Substitutions in a minibinder against a DUF4136 protein

The target is a DUF4136 domain-containing protein from Roseobacteraceae.

Target sequence: MTRLTRRIFALSSLVALAACGSQTPVSQQPVDPIGEFKLVHNIVTVNNIQRVQPSKDVPPEVWDDAVTEAIQARMGRYEGSQFYHLGVNILGYSVAVPGVPLVLAPKSVVVVDVTVWDDAKGGKINQEPKQIMVFESLSPDLFIGSGLTKTKDEQVANLAANIALQIENWLRDNEEWFAKRPETEAATQ

Starting binder sequence: QDEEIELALQLYRNLFEFFLKHGMDEPKEEFKEYIKKMMEDEDLPEEFKELFREFLEEVKKRQ

The two are predicted to dock like this:
Amino acid sequence: MTRLTRRIFALSSLVALAACGSQTPVSQQPVDPIGEFKLVHNIVTVNNIQRVQPSKDVPPEVWDDAVTEAIQARMGRYEGSQFYHLGVNILGYSVAVPGVPLVLAPKSVVVVDVTVWDDAKGGKINQEPKQIMVFESLSPDLFIGSGLTKTKDEQVANLAANIALQIENWLRDNEEWFAKRPETEAATQ
Amino acid sequence: QDEEIELALQLYRNLFEFFLKHGMDEPKEEFKEYIKKMMEDEDLPEEFKELFREFLEEVKKRQ
Repeated sequence: MTRLTRRIFALSSLVALAACGSQTPVSQQPVDPIGEFKLVHNIVTVNNIQRVQPSKDVPPEVWDDAVTEAIQARMGRYEGSQFYHLGVNILGYSVAVPGVPLVLAPKSVVVVDVTVWDDAKGGKINQEPKQIMVFESLSPDLFIGSGLTKTKDEQVANLAANIALQIENWLRDNEEWFAKRPETEAATQ
Repeated sequence: QDEEIELALQLYRNLFEFFLKHGMDEPKEEFKEYIKKMMEDEDLPEEFKELFREFLEEVKKRQ
């Protein structure tokens, strides 16, 4: 009885924090283990990034730096005994430009593919890349004028932070991937 | 005004094409609800409603 209630309570708490729009710094957020997960390498690729027009121009290296830093800040907190890598391929983006009516267009969006790799086994865990699509807030008041109320850097940083959060949620939804291995299996690697 | 509407239509067309190209058969539920909510607005031009309807139908067809 208490196990099921505890899991539901924990999920509700995470959603409540995000839903409130209150921004507790990542460093102050609770860190519940994801099995034995520990991040080693976080590789972001931007070779084929598509700018979906109309959109502000964000140089690929800006996306690389922002997403790499956001993932490191969030996922680097995990101190499990087993090592994993993240591959993140940025597929495309649209960063809101001035002149698009607020009520008629979505805010900025970015789409990535994510793979997770097991260092000990030397292979990819998820057979299909996980597509993650993040938007700037679709709710009203913080940025009513698309592109007019935020700098490009702020928009990119917010999207990158949300990507990292969605990666964390996805890994936690698949916590069994990171279950502790028998000692005998670890020794043979 | 008309230029702004055309920019918004262009943005949605290009975004939907991008989503479908990359096999986004299950767009974020929040995005789908956002579009459906906009379609309830009597002041939204019919061109947007038709575009959104076509996208939602195409997503459903690919499920």

Nothing here rests on binding measurements; every structure and every effect is a prediction.

After L11F+M38K, the binder is predicted to bind more tightly. In its first helix, L11 rests against target P54, and the larger phenylalanine keeps that contact while reaching S94, A105 and P106. In the second helix, K38 trades methionine's packing against target L104 for a hydrogen bond to the V103 backbone. Either could supply the gain, and this candidate becomes the parent sequence.

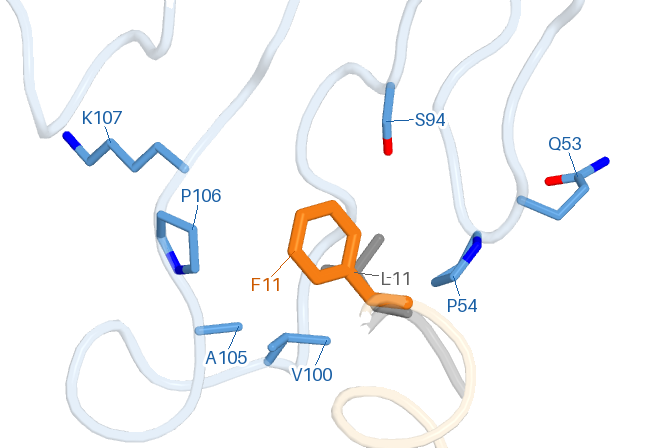
L11F near target P54, S94, A105 and P106, with the old side chain gray, the new one orange and target residues blue. Here and below, any dashes link polar atoms that lie close in one sampled model; a bond that most other predictions lack is treated as absent in the text.

Next to the parent sequence, N14Y+L15I+L44W is predicted to bind far worse and is dropped. In the parent's first helix, N14 hydrogen-bonds to the target's Q53 backbone and L15 lies against target F135, while the binder's loop residue L44 grazes target L104. The candidate cannot be placed reliably, so losing the asparagine's bond is only one possible cause.

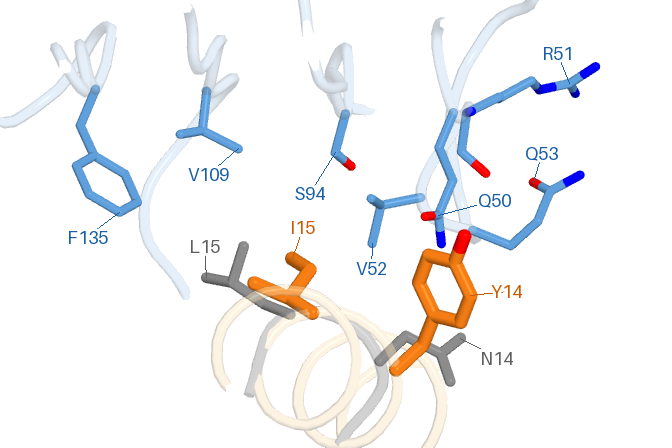
N14Y+L15I laid onto the parent's pose, near target V52, Q53 and F135.

Carrying F11Y+F18Y, the binder is expected to engage the target much less readily, and the parent stays. Binder F18, also on the first helix, sits among target Q50, V52, L91, G92 and V111. Each substitution adds a hydroxyl to a packed ring, and burying one without a partner is costly, though there is no dependable pose to confirm that here.

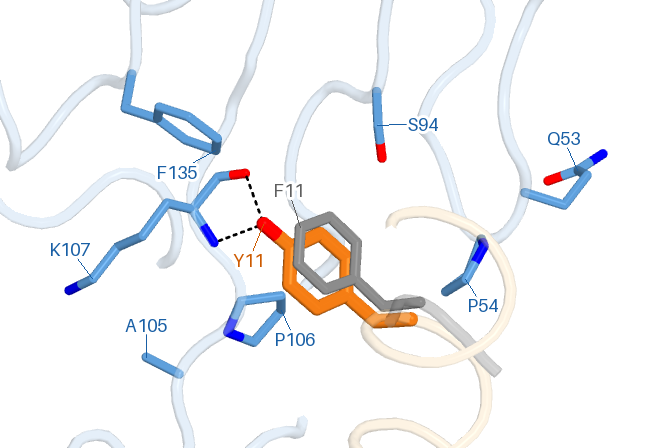
F11Y beside target P54, S94, A105 and P106.

When I5M+K21N is applied, predicted binding stays about the same. Either side chain at binder position 5 only brushes target L104. Further along the first helix, the shorter N21 gives up lysine's hydrogen bond to target Q50, suggesting that this bond is worth little. Neither substitution is kept.

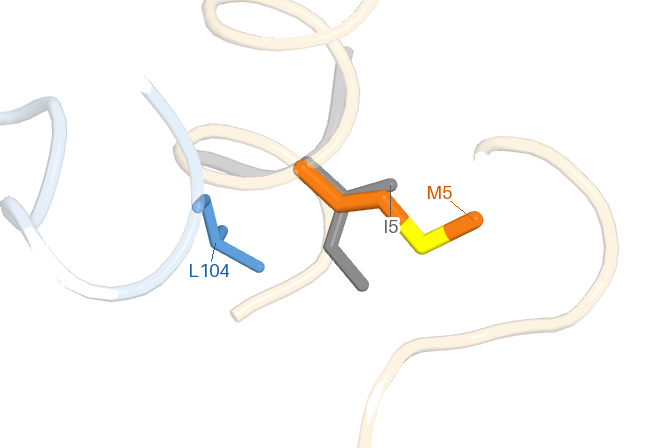
I5M beside target L104.

After F11Y+F31E, the binder is expected to bind far more loosely, and the pair is discarded. Besides adding the hydroxyl at position 11 again, it puts a charge on the second helix where F31 meets target F135 and L138. A carboxylate seems a poor match for those greasy neighbors, but no reliable complex emerges and the two effects cannot be separated.

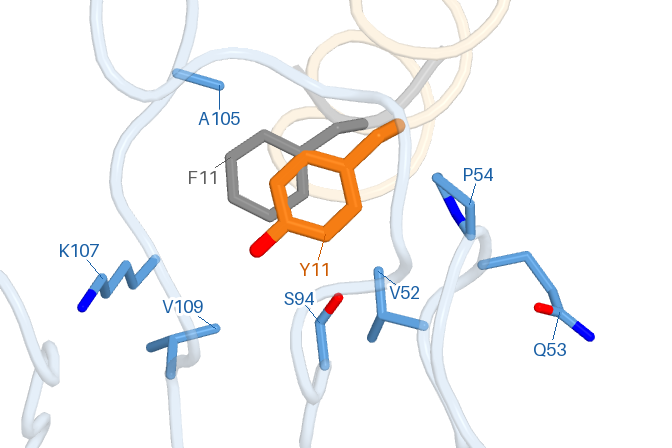
F11Y laid onto the parent's pose, near target P54, S94 and A105.

Compared with the parent sequence, Y12I+K28W binds worse in the prediction and is set aside. Binder Y12 lies along target L104, A105 and P106 and hydrogen-bonds to the L104 backbone, while K28, on the second helix, bonds to the backbone of target M133. Neither replacement holds a steady contact, which plausibly explains the loss.

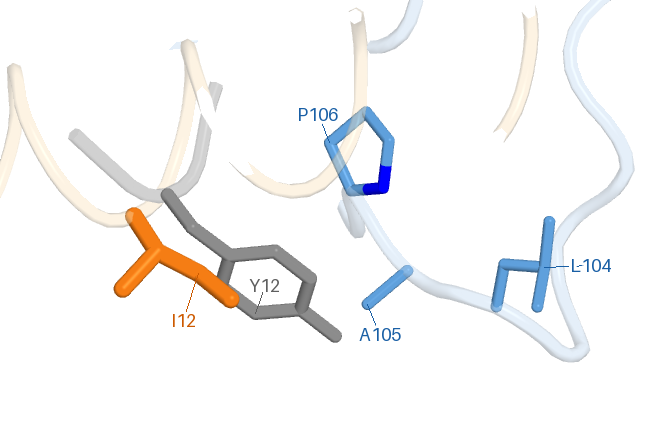
Y12I beside target L104, A105 and P106.

With L7G+K38R, the modelled binder engages the target far less readily, so the parent stands. R38 preserves the hydrogen bond to target V103, but glycine removes the leucine that covers target P54 and V100. Glycine also tends to destabilize helices, making L7G the likelier culprit, although it is not tested alone.

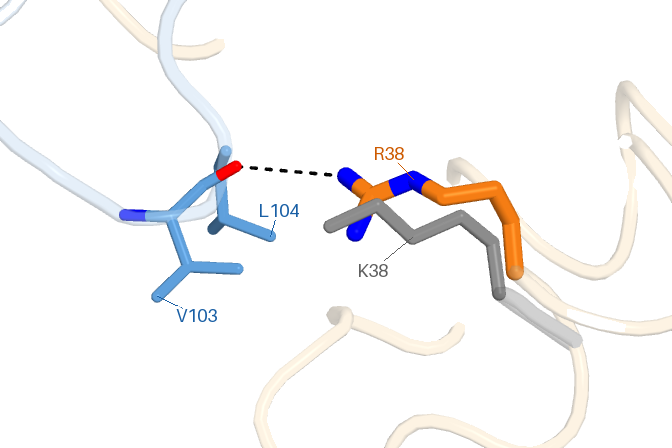
K38R near target V103 and L104, with the parent laid onto the new pose.

When E30M+F31I enters the second helix, computed binding weakens sharply, and neither is retained. M30 picks up target M133, but the short, branched I31 loses the ring's hold on target F135 and L138. Binder F11 and Y12 also slip off target A105, so the disturbance seems to spread across the interface.

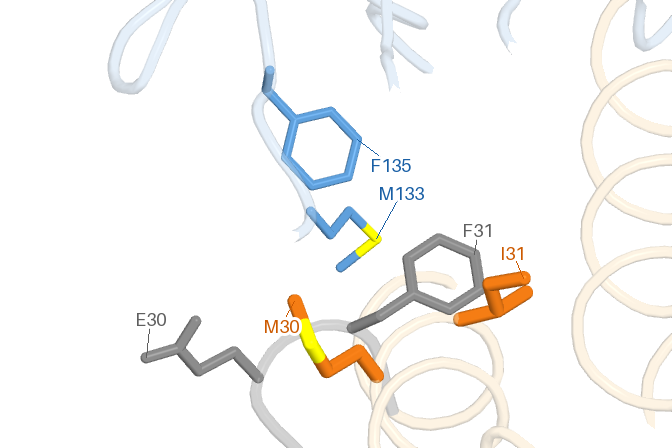
E30M+F31I near target M133 and F135, with the parent laid onto the new pose.

After H22Y+F31L, binding is predicted to be much looser, and the parent is unchanged. H22, at the end of the binder's first helix, leans on target L91 and bonds through its backbone to Q131. Tyrosine may be too bulky there, or leucine may poorly replace the F31 ring; without a trustworthy pose, the contacts cannot decide.

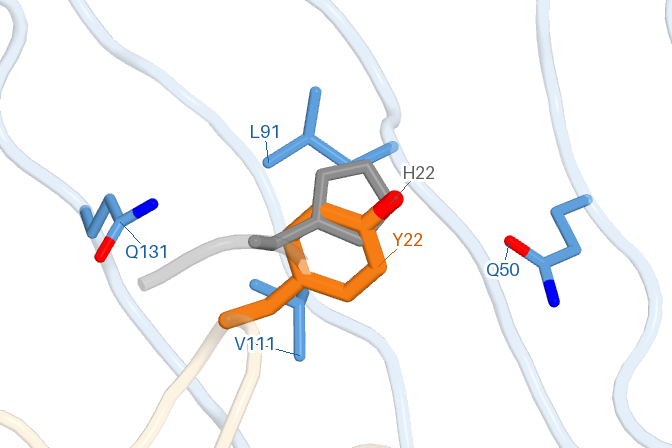
H22Y among target Q50, L91, V111 and Q131.

Against the parent sequence, F11W+Y12F is predicted to bind worse and is not kept. W11 hydrogen-bonds to target S94 and reaches K107 but leaves A105. Lacking the hydroxyl, F12 loses its bond to the target's L104 backbone and most of its packing, which may outweigh anything tryptophan adds.

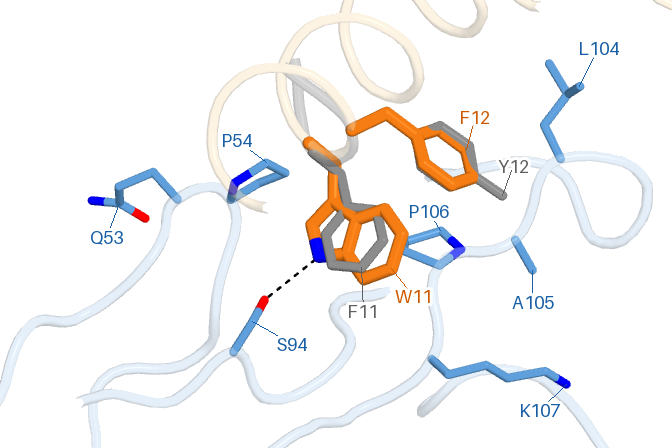
F11W+Y12F near target P54, S94, L104, P106 and K107.

Carrying F18M+H22K+K28L, the binder is expected to engage the target more readily. The flexible M18 retains contact with target Q50, V52 and G92. The long K22 lies against target Q50 and hydrogen-bonds to the backbones of N48 and L91, whose carbonyls would suit its amino group. L28 loses the bond to target M133, while binder D25 gains a backbone bond to target Q131. The new bonds may outweigh the losses, and all three substitutions join the parent.

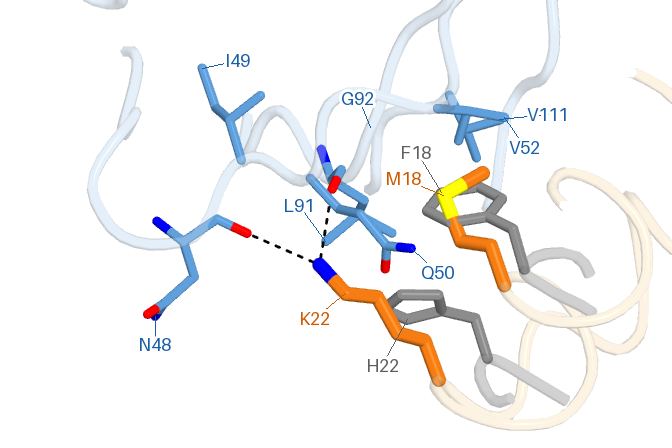
F18M+H22K among target N48, Q50, V52, L91 and G92.

When A8I+N14F+E26K is applied, modelled binding weakens greatly, and the parent stays. Binder A8 sits against target L104, where isoleucine may crowd it, and phenylalanine cannot reproduce N14's side-chain hydrogen bond. E26, early in the second helix, forms a salt bridge with target K130, which lysine would tend to repel. With no reliable pose, all three remain suspects.

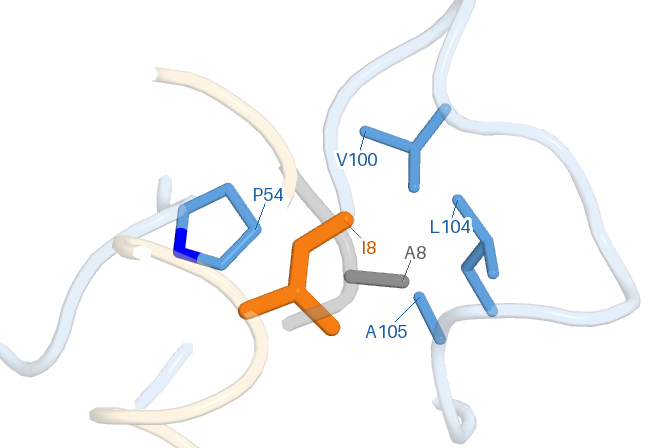
A8I near target V100, L104 and A105.

After I5M+E26L+P27V, the binder is predicted to bind more loosely, and the candidate is dropped. M5 still only grazes target L104. V27 keeps proline's contacts with target Q131 and M133 and adds V111, but L26 forfeits the salt bridge and one bond to Q131. Those losses, with binder K22's lost bond to target L91, probably tip the balance.

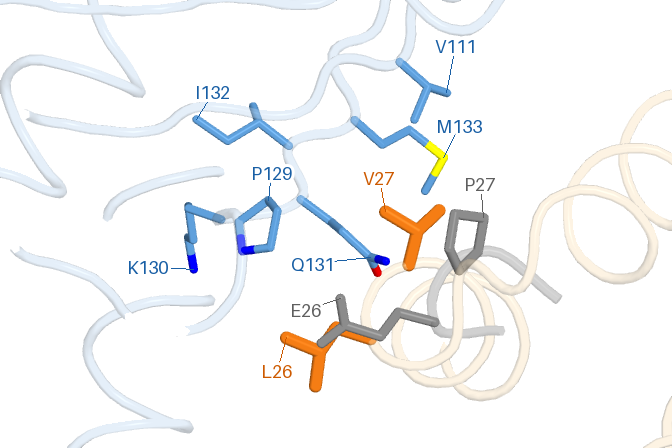
E26L+P27V near target V111, K130, Q131 and M133.

Next to the parent sequence, F11Q+E30A+P45A is computed to bind far worse and is discarded. Q11 hydrogen-bonds to target S94 but gives up the ring's packing against A105 and V109. In the binder's loop, A45 loses proline's contact with target L104, while position 30 stays marginal. Reduced hydrophobic coverage is the likely cost.

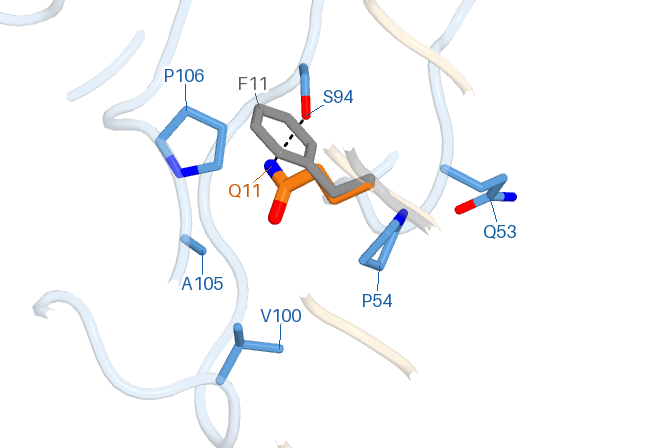
F11Q near target P54, S94, A105 and P106, with the parent laid onto the new pose.

With Q10M+M24A, the binder is predicted to engage the target more readily, and both are kept. M10, on the first helix, meets target Q53 and P54 as glutamine does, but is less polar, which may suit the proline ring. In the loop after that helix, A24 largely withdraws from target L91 and V111, which binder K22 and M18 respectively now touch. Either change could account for the gain.

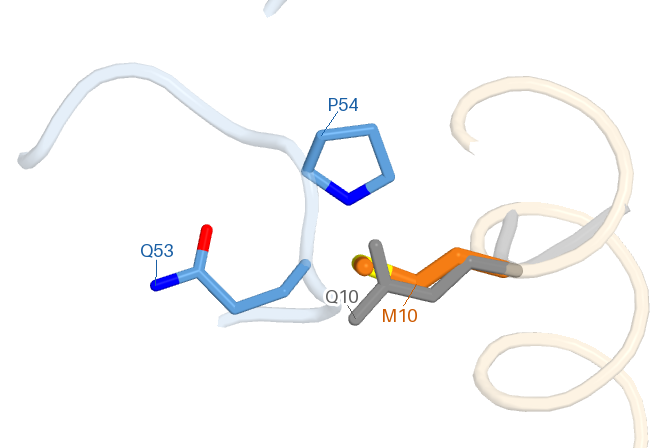
Q10M beside target Q53 and P54.

This last candidate is the best overall, with a confidently modelled interface and far better predicted binding than the start. It carries Q10M+L11F+F18M+H22K+M24A+K28L+M38K.

Final binder sequence: QDEEIELALMFYRNLFEMFLKKGADEPLEEFKEYIKKKMEDEDLPEEFKELFREFLEEVKKRQ

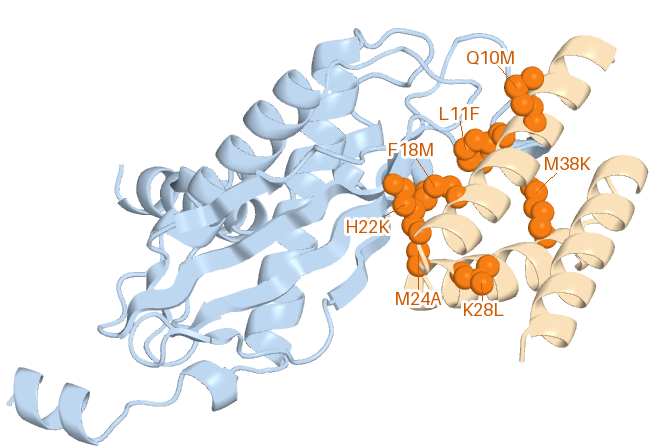
The final complex, with the target pale blue, the binder pale orange and side chains that differ from the start as orange spheres.

The predictions favor a binder whose first helix offers a hydrophobic face: L7, M10 and F11 around target P54, a small A8 against L104, and M18 over V52 and V111. They also favor side chains that hydrogen-bond to the target's backbone, namely Y12, N14, K22 and K38, and an acidic E26 facing target K130. They disfavor candidates that put tyrosine, tryptophan or glutamine at binder position 11, place glycine at 7, or replace Y12, N14, E26 or F31, although each of those substitutions is only seen alongside others.